Biochemist: Which surface of the target does this antibody Fv cover?

Structural biologist: A mostly helical face, plus the loop near the N-terminus, of a type II toxin-antitoxin HicA family toxin from Actinomycetes. Every structure and outcome here is predicted, with no binding measurements involved.

Biochemist: The target sequence is: MVKPMRYKDLTKLLRDAGFTSRQGKGDHEVWSLGRYHVSITQTRDISPGLVRKALKMIDESQTKTPQAEAPQADDQTPEQEGNE

The starting Fv is: VH: QVQLVQSGAEVKKPGSSVKVSCKASGYDEEFYATSWVRQAPGQGLEYLGIIIENYEITNYNEKFKGRVTITADKSTSTAYMELSSLRSEDTAVYYCARRNLSTDSNDDGFNVWGQGTMVTVSS VL: DVVMTQSPLSLPVTLGQPASISCRSSQSLIQSLGSSRLYWFQQRPGQSPRRLIYKASNRDSGVPDRFSGSGSGTDFTLKISRVEAEDVGVYYCMQRSFMSGTFGQGTKLEIK

Numbering runs sequentially along each chain. Where do they meet?

Structural biologist: I label binder residues heavy or light; unlabelled ones are the target's. In CDR-H1, heavy E30 pairs with R6, and heavy F31 lies against M5, D9 and L13. In CDR-H2, heavy Y55 covers P4 and M5 and hydrogen-bonds to D9, while heavy I57 meets L55. Light F98, in CDR-L3, touches L13, L55, I58, D59 and Q62. Each design is built from and compared with the best so far, the template.

Biochemist: What comes of heavy F31R and L101K with light R37Q?

Structural biologist: They are predicted to be tolerated, without gain, so the template stays. Arginine gives up the packing of heavy F31, heavy 101 in CDR-H3 remains marginal, and light 37 in CDR-L1 loses a faint touch on Q62. The binder shifts, bringing heavy I57 onto M5 and light F98 onto D16, which may compensate.

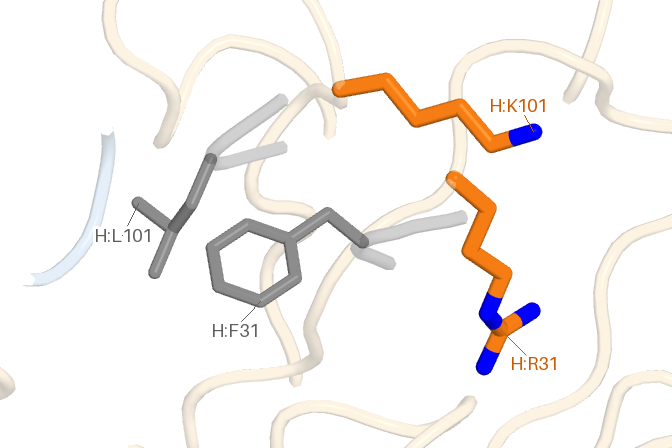
Heavy F31R and L101K, with the old binder overlaid on the new pose; close-ups show old side chains gray, new ones orange and any target residues blue. The close-ups each come from a single predicted structure, whose polar contacts are dashed; some don't hold up in repeat predictions, and the text doesn't count them.

Biochemist: And light R37S alone?

Structural biologist: The calculation is indifferent, and the template stands. Arginine only grazes Q62 and serine makes no lasting contact, so there seems little to lose.

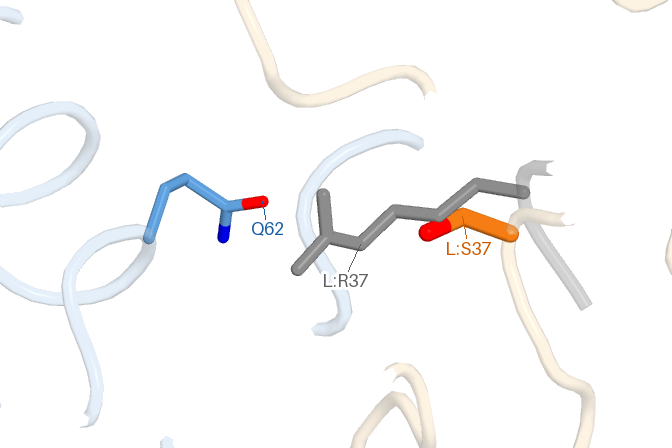
Light R37S beside target Q62.

Biochemist: What about light F98S?

Structural biologist: It outperforms in silico and becomes the template. Serine gives up most of the ring's broad contact but stays against L13 and hydrogen-bonds to its backbone. New hydrogen bonds also join heavy Y55 to the R6 backbone and light R37 to Q62. A small polar residue may let the whole interface settle better.

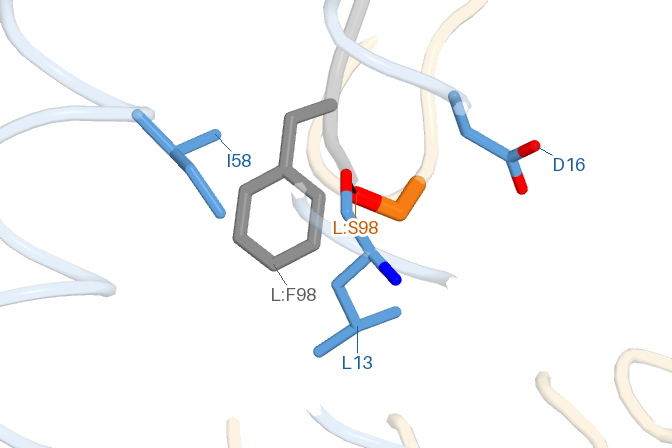
Light F98S with target L13, D16 and I58, the old binder overlaid on the new pose.

Biochemist: How does heavy L101P fare?

Structural biologist: It is predicted to bind worse. Leucine brushes K12, L13 and D16, whereas proline keeps none of these contacts and may also constrain CDR-H3.

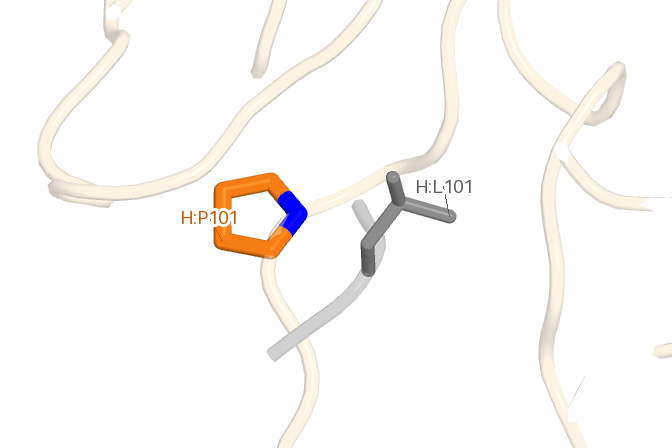
The heavy L101P site, with the old binder overlaid on the new pose.

Biochemist: Suppose heavy F31Y and Y55D come with light S98F?

Structural biologist: That design is strongly disfavored by the calculation, and cannot be placed reliably. It undoes the helpful serine, adds a hydroxyl to the ring against D9, K12 and L13, and puts a carboxylate where tyrosine bonds to D9. Repulsion is plausible, but no single substitution is isolated.

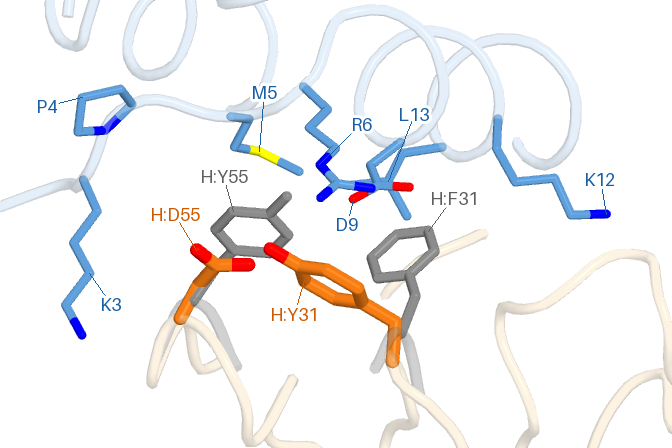
Heavy F31Y and Y55D on the template's pose, near target M5, R6, D9, K12 and L13.

Biochemist: And heavy Y55D with heavy N54G and R99T?

Structural biologist: Predicted binding is far weaker, with no trustworthy pose. In the template, heavy N54 hardly reaches K3, but heavy R99 in CDR-H3 forms a salt bridge with D16. Losing that charge along with the tyrosine probably weakens separate anchors.

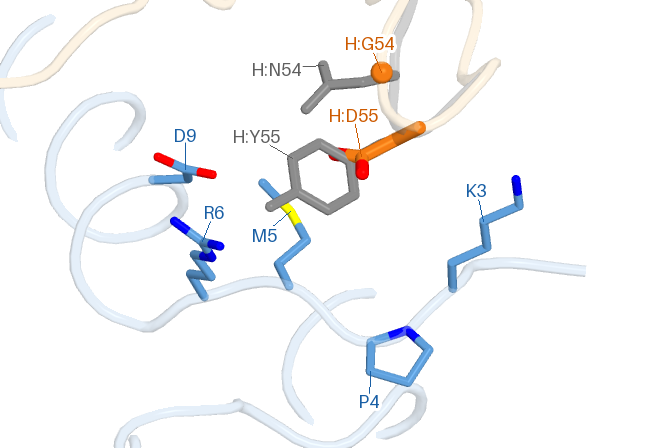
Heavy Y55D and N54G on the template's pose, near target K3, P4, M5, R6 and D9.

Biochemist: What does light S32V do in CDR-L1?

Structural biologist: It underperforms in silico. Serine skims R15, G18, F19 and T20, while valine rests against R15 and T20. The added packing does not explain the loss.

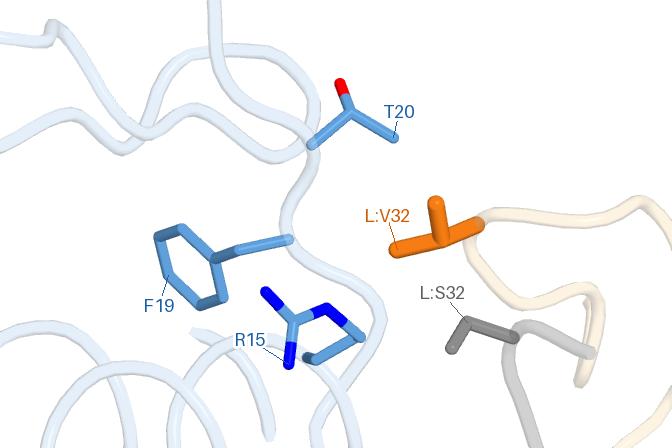
Light S32V with target R15, F19 and T20.

Biochemist: How about heavy L101F?

Structural biologist: This is predicted to bind more tightly and is the new template. Leucine's glancing contacts become packing against L13 and D16, suggesting that the larger ring fills spare room. Light R96 gains a salt bridge to D16, light S32 bonds to the G18 backbone, and the light S98 backbone bonds to Q62, though light D1 loses its backbone bond with T63.

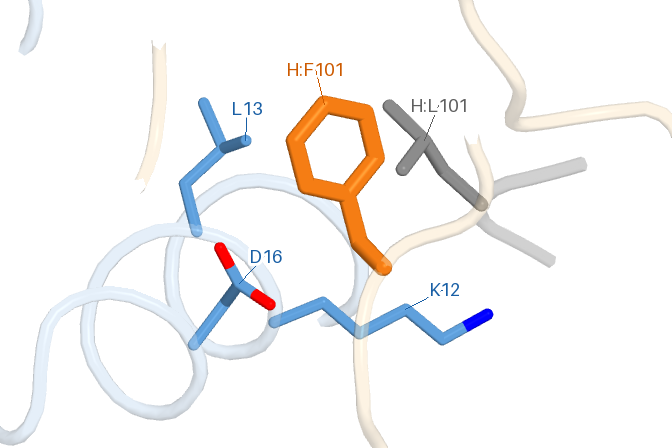
Heavy L101F with target K12, L13 and D16.

Biochemist: What follows from heavy F31Y, R99N and F101L together?

Structural biologist: The combination is predicted to be damaging. The new tyrosine bonds to D9 but leaves K12 and L13, asparagine drops the D16 salt bridge, and leucine touches L13 and L55 without D16. In the shifted pose, heavy Y55 loses its hydrogen bonds, and heavy E30 pairs with K3 but approaches the like-charged D9. Any of these could contribute.

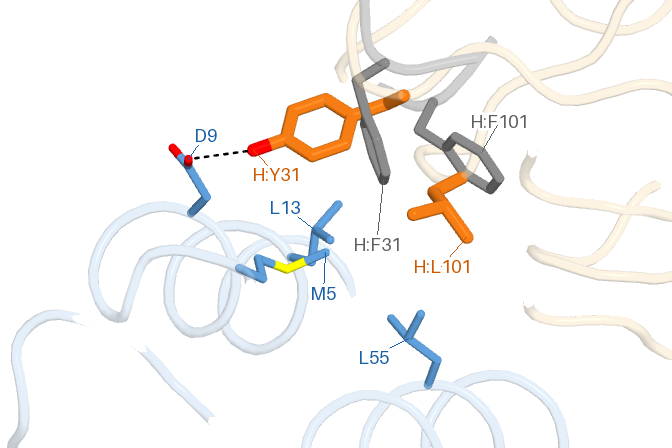
Heavy F31Y and F101L with target M5, D9, L13 and L55, the old binder overlaid on the new pose.

Biochemist: And heavy Y55L, I57V and T103D?

Structural biologist: They underperform badly in silico, leaving the binding mode uncertain. Leucine lacks tyrosine's hydrogen-bonding hydroxyl, valine shortens a side chain lying on M5 and L55, and aspartate adds charge at the fringe near K12 and R15. Their effects cannot be separated.

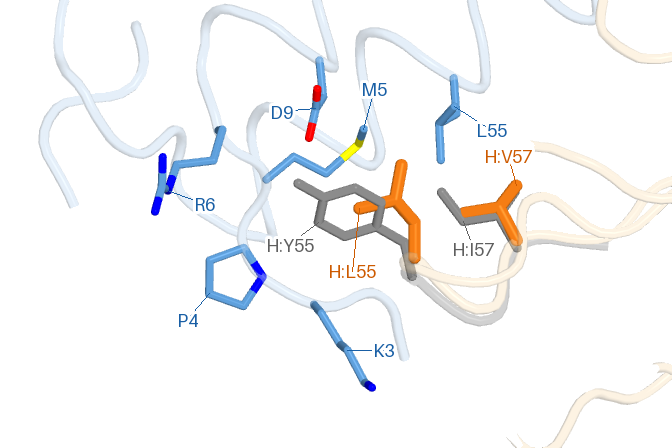
Heavy Y55L and I57V on the template's pose, near target P4, M5, R6, D9 and L55.

Biochemist: What about heavy F31H by itself?

Structural biologist: The calculation strongly disfavors it. Phenylalanine nestles among M5, D9, K12 and L13, while histidine holds none of them, and the light S98 bond to Q62 goes too. A smaller, more polar ring seems a poor match for the methionine and leucine here.

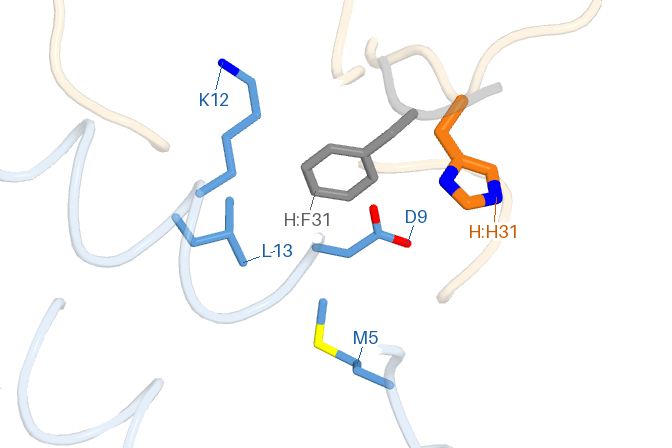
Heavy F31H with target M5, D9, K12 and L13.

Biochemist: How does heavy S102K do with light Q27W and R96L?

Structural biologist: It is predicted to bind much worse. Heavy 102 stays unengaged either way. Tryptophan spreads over K64, T65 and P66, where glutamine only skirts P66, but leucine loses the D16 salt bridge. The binder moves, also parting heavy R99 from D16 and heavy I52 from L13. Peripheral packing apparently cannot repay those central losses.

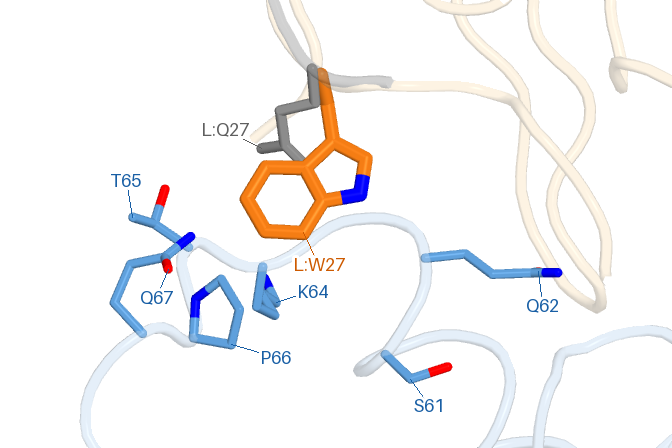
Light Q27W with target K64, T65 and P66, the old binder overlaid on the new pose.

Biochemist: And heavy Y55E alone?

Structural biologist: It is predicted to be severely damaging, and no dependable placement emerges. Tyrosine lies over P4, M5 and D9, bonding to D9 and the R6 backbone. Glutamate removes the ring and presumably repels D9, as aspartate would.

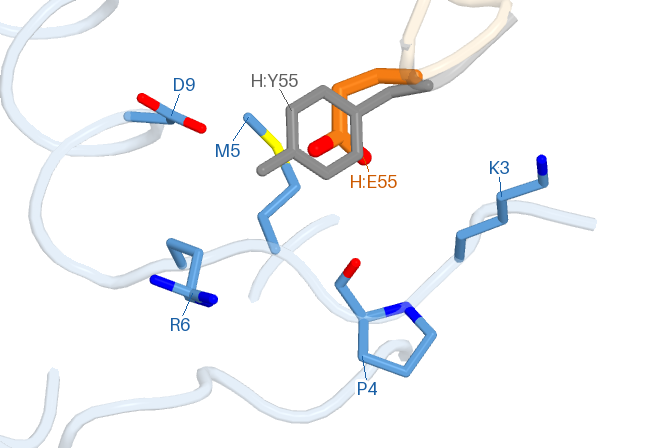
Heavy Y55E on the template's pose, near target P4, M5, R6 and D9.

Biochemist: What happens with heavy F31P?

Structural biologist: Much weaker binding is predicted. Proline keeps D9 but loses M5, K12 and L13, and light S98 again loses its backbone bond to Q62. Proline is probably too short to span the patch.

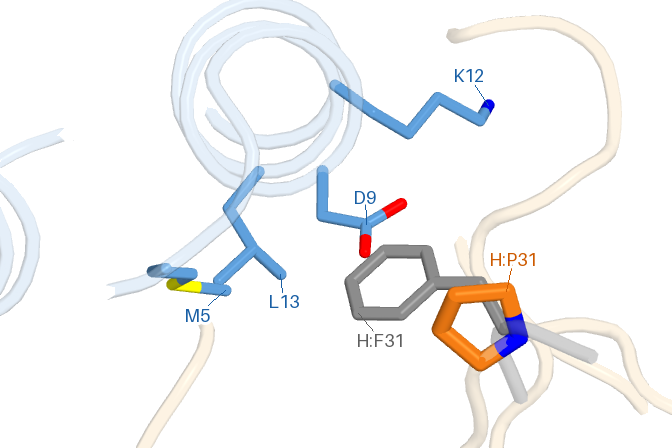
Heavy F31P with target M5, D9, K12 and L13.

Biochemist: And heavy F31Y and E56G with light S97T?

Structural biologist: This design underperforms by a wide margin in silico. Tyrosine merely grazes D9, glycine removes a salt bridge to K3, and light 97 trades packing on Q62 for faint contact with A17 and G18. The pose changes, and heavy F101 leaves D16. The blame may be shared.

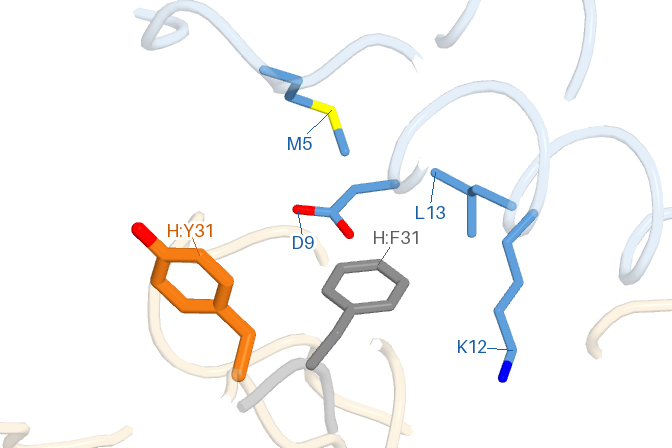
Heavy F31Y with target M5, D9, K12 and L13.

Biochemist: What of heavy E56D with light S97Q and S98T?

Structural biologist: The set is predicted to be advantageous and becomes the template. Aspartate preserves the K3 salt bridge. Glutamine stays against Q62 and adds a hydrogen bond to its backbone. Threonine keeps the main-chain bond to Q62, adds hydrogen bonds to D16 and Q62, and touches I58, plausibly through its extra methyl. The credit belongs to the group.

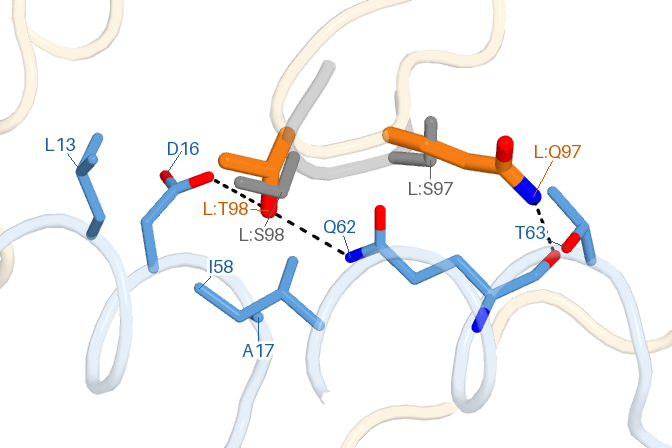
Light S98T and S97Q with target L13, D16, I58 and Q62.

Biochemist: How do heavy E30T, Y55D and F101E fare together?

Structural biologist: They are predicted to bind far more weakly, with no reliable placement. In the template, heavy E30 pairs with K8, heavy Y55 bonds to D9 and the R6 backbone, and heavy F101 rests on L13 and D16. Threonine cannot form that salt bridge, and acids replacing both rings may repel D9 and D16, though each substitution's share is unknown.

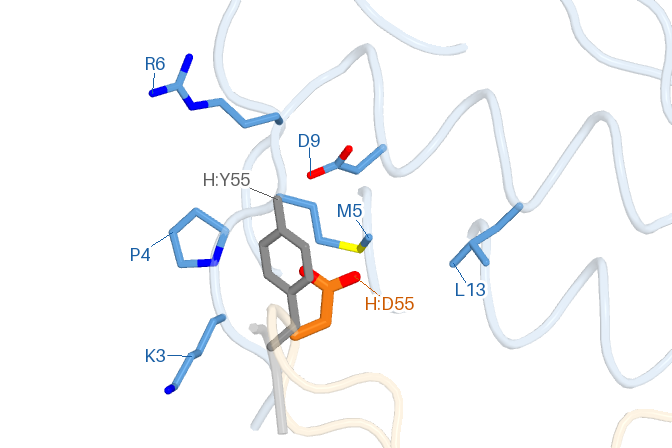
Heavy Y55D on the template's pose, near target P4, M5, R6, D9 and L13.

Biochemist: Which design is best overall?

Structural biologist: The current template, which far outperforms the start in silico and has a confidently predicted interface. Relative to the start, it carries heavy E56D and L101F with light S97Q and F98T.

Its sequence is: VH: QVQLVQSGAEVKKPGSSVKVSCKASGYDEEFYATSWVRQAPGQGLEYLGIIIENYDITNYNEKFKGRVTITADKSTSTAYMELSSLRSEDTAVYYCARRNFSTDSNDDGFNVWGQGTMVTVSS VL: DVVMTQSPLSLPVTLGQPASISCRSSQSLIQSLGSSRLYWFQQRPGQSPRRLIYKASNRDSGVPDRFSGSGSGTDFTLKISRVEAEDVGVYYCMQRQTMSGTFGQGTKLEIK

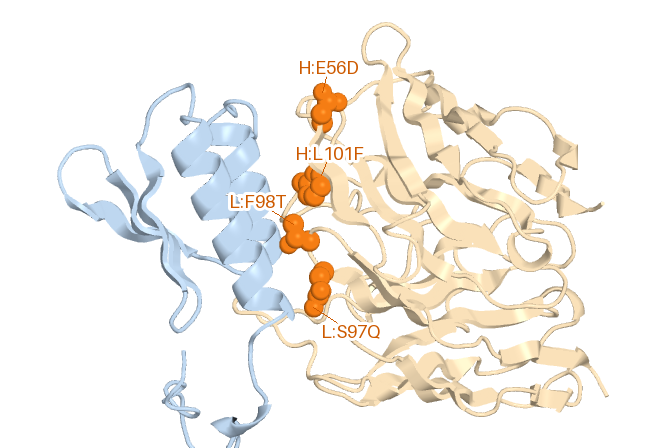
The final complex, with the target pale blue, the binder pale orange and side chains that differ from the start as orange spheres.

Biochemist: So what does this target want from a binder?

Structural biologist: The predictions favor aromatic rings over the M5, D9 and L13 surface: phenylalanine at heavy 31 and 101, and a hydrogen-bonding tyrosine at heavy 55, supported by heavy I52 and I57. Around them, they favor complementary charges, with heavy R99 and light R96 at D16 and an acid at heavy 56 facing K3, although those positions change only in combinations. Near Q62, they prefer a small hydroxyl-bearing residue at light 98, accompanied in the best design by glutamine at light 97.

They disfavor acids at heavy 55, proline at heavy 31 or 101, histidine at heavy 31 and valine at light 32. Tyrosine at heavy 31 appears only in losing combinations, while arginine there is tolerated in one combination with a shifted pose. Extra contact alone, as with light F98, does not ensure better predicted binding.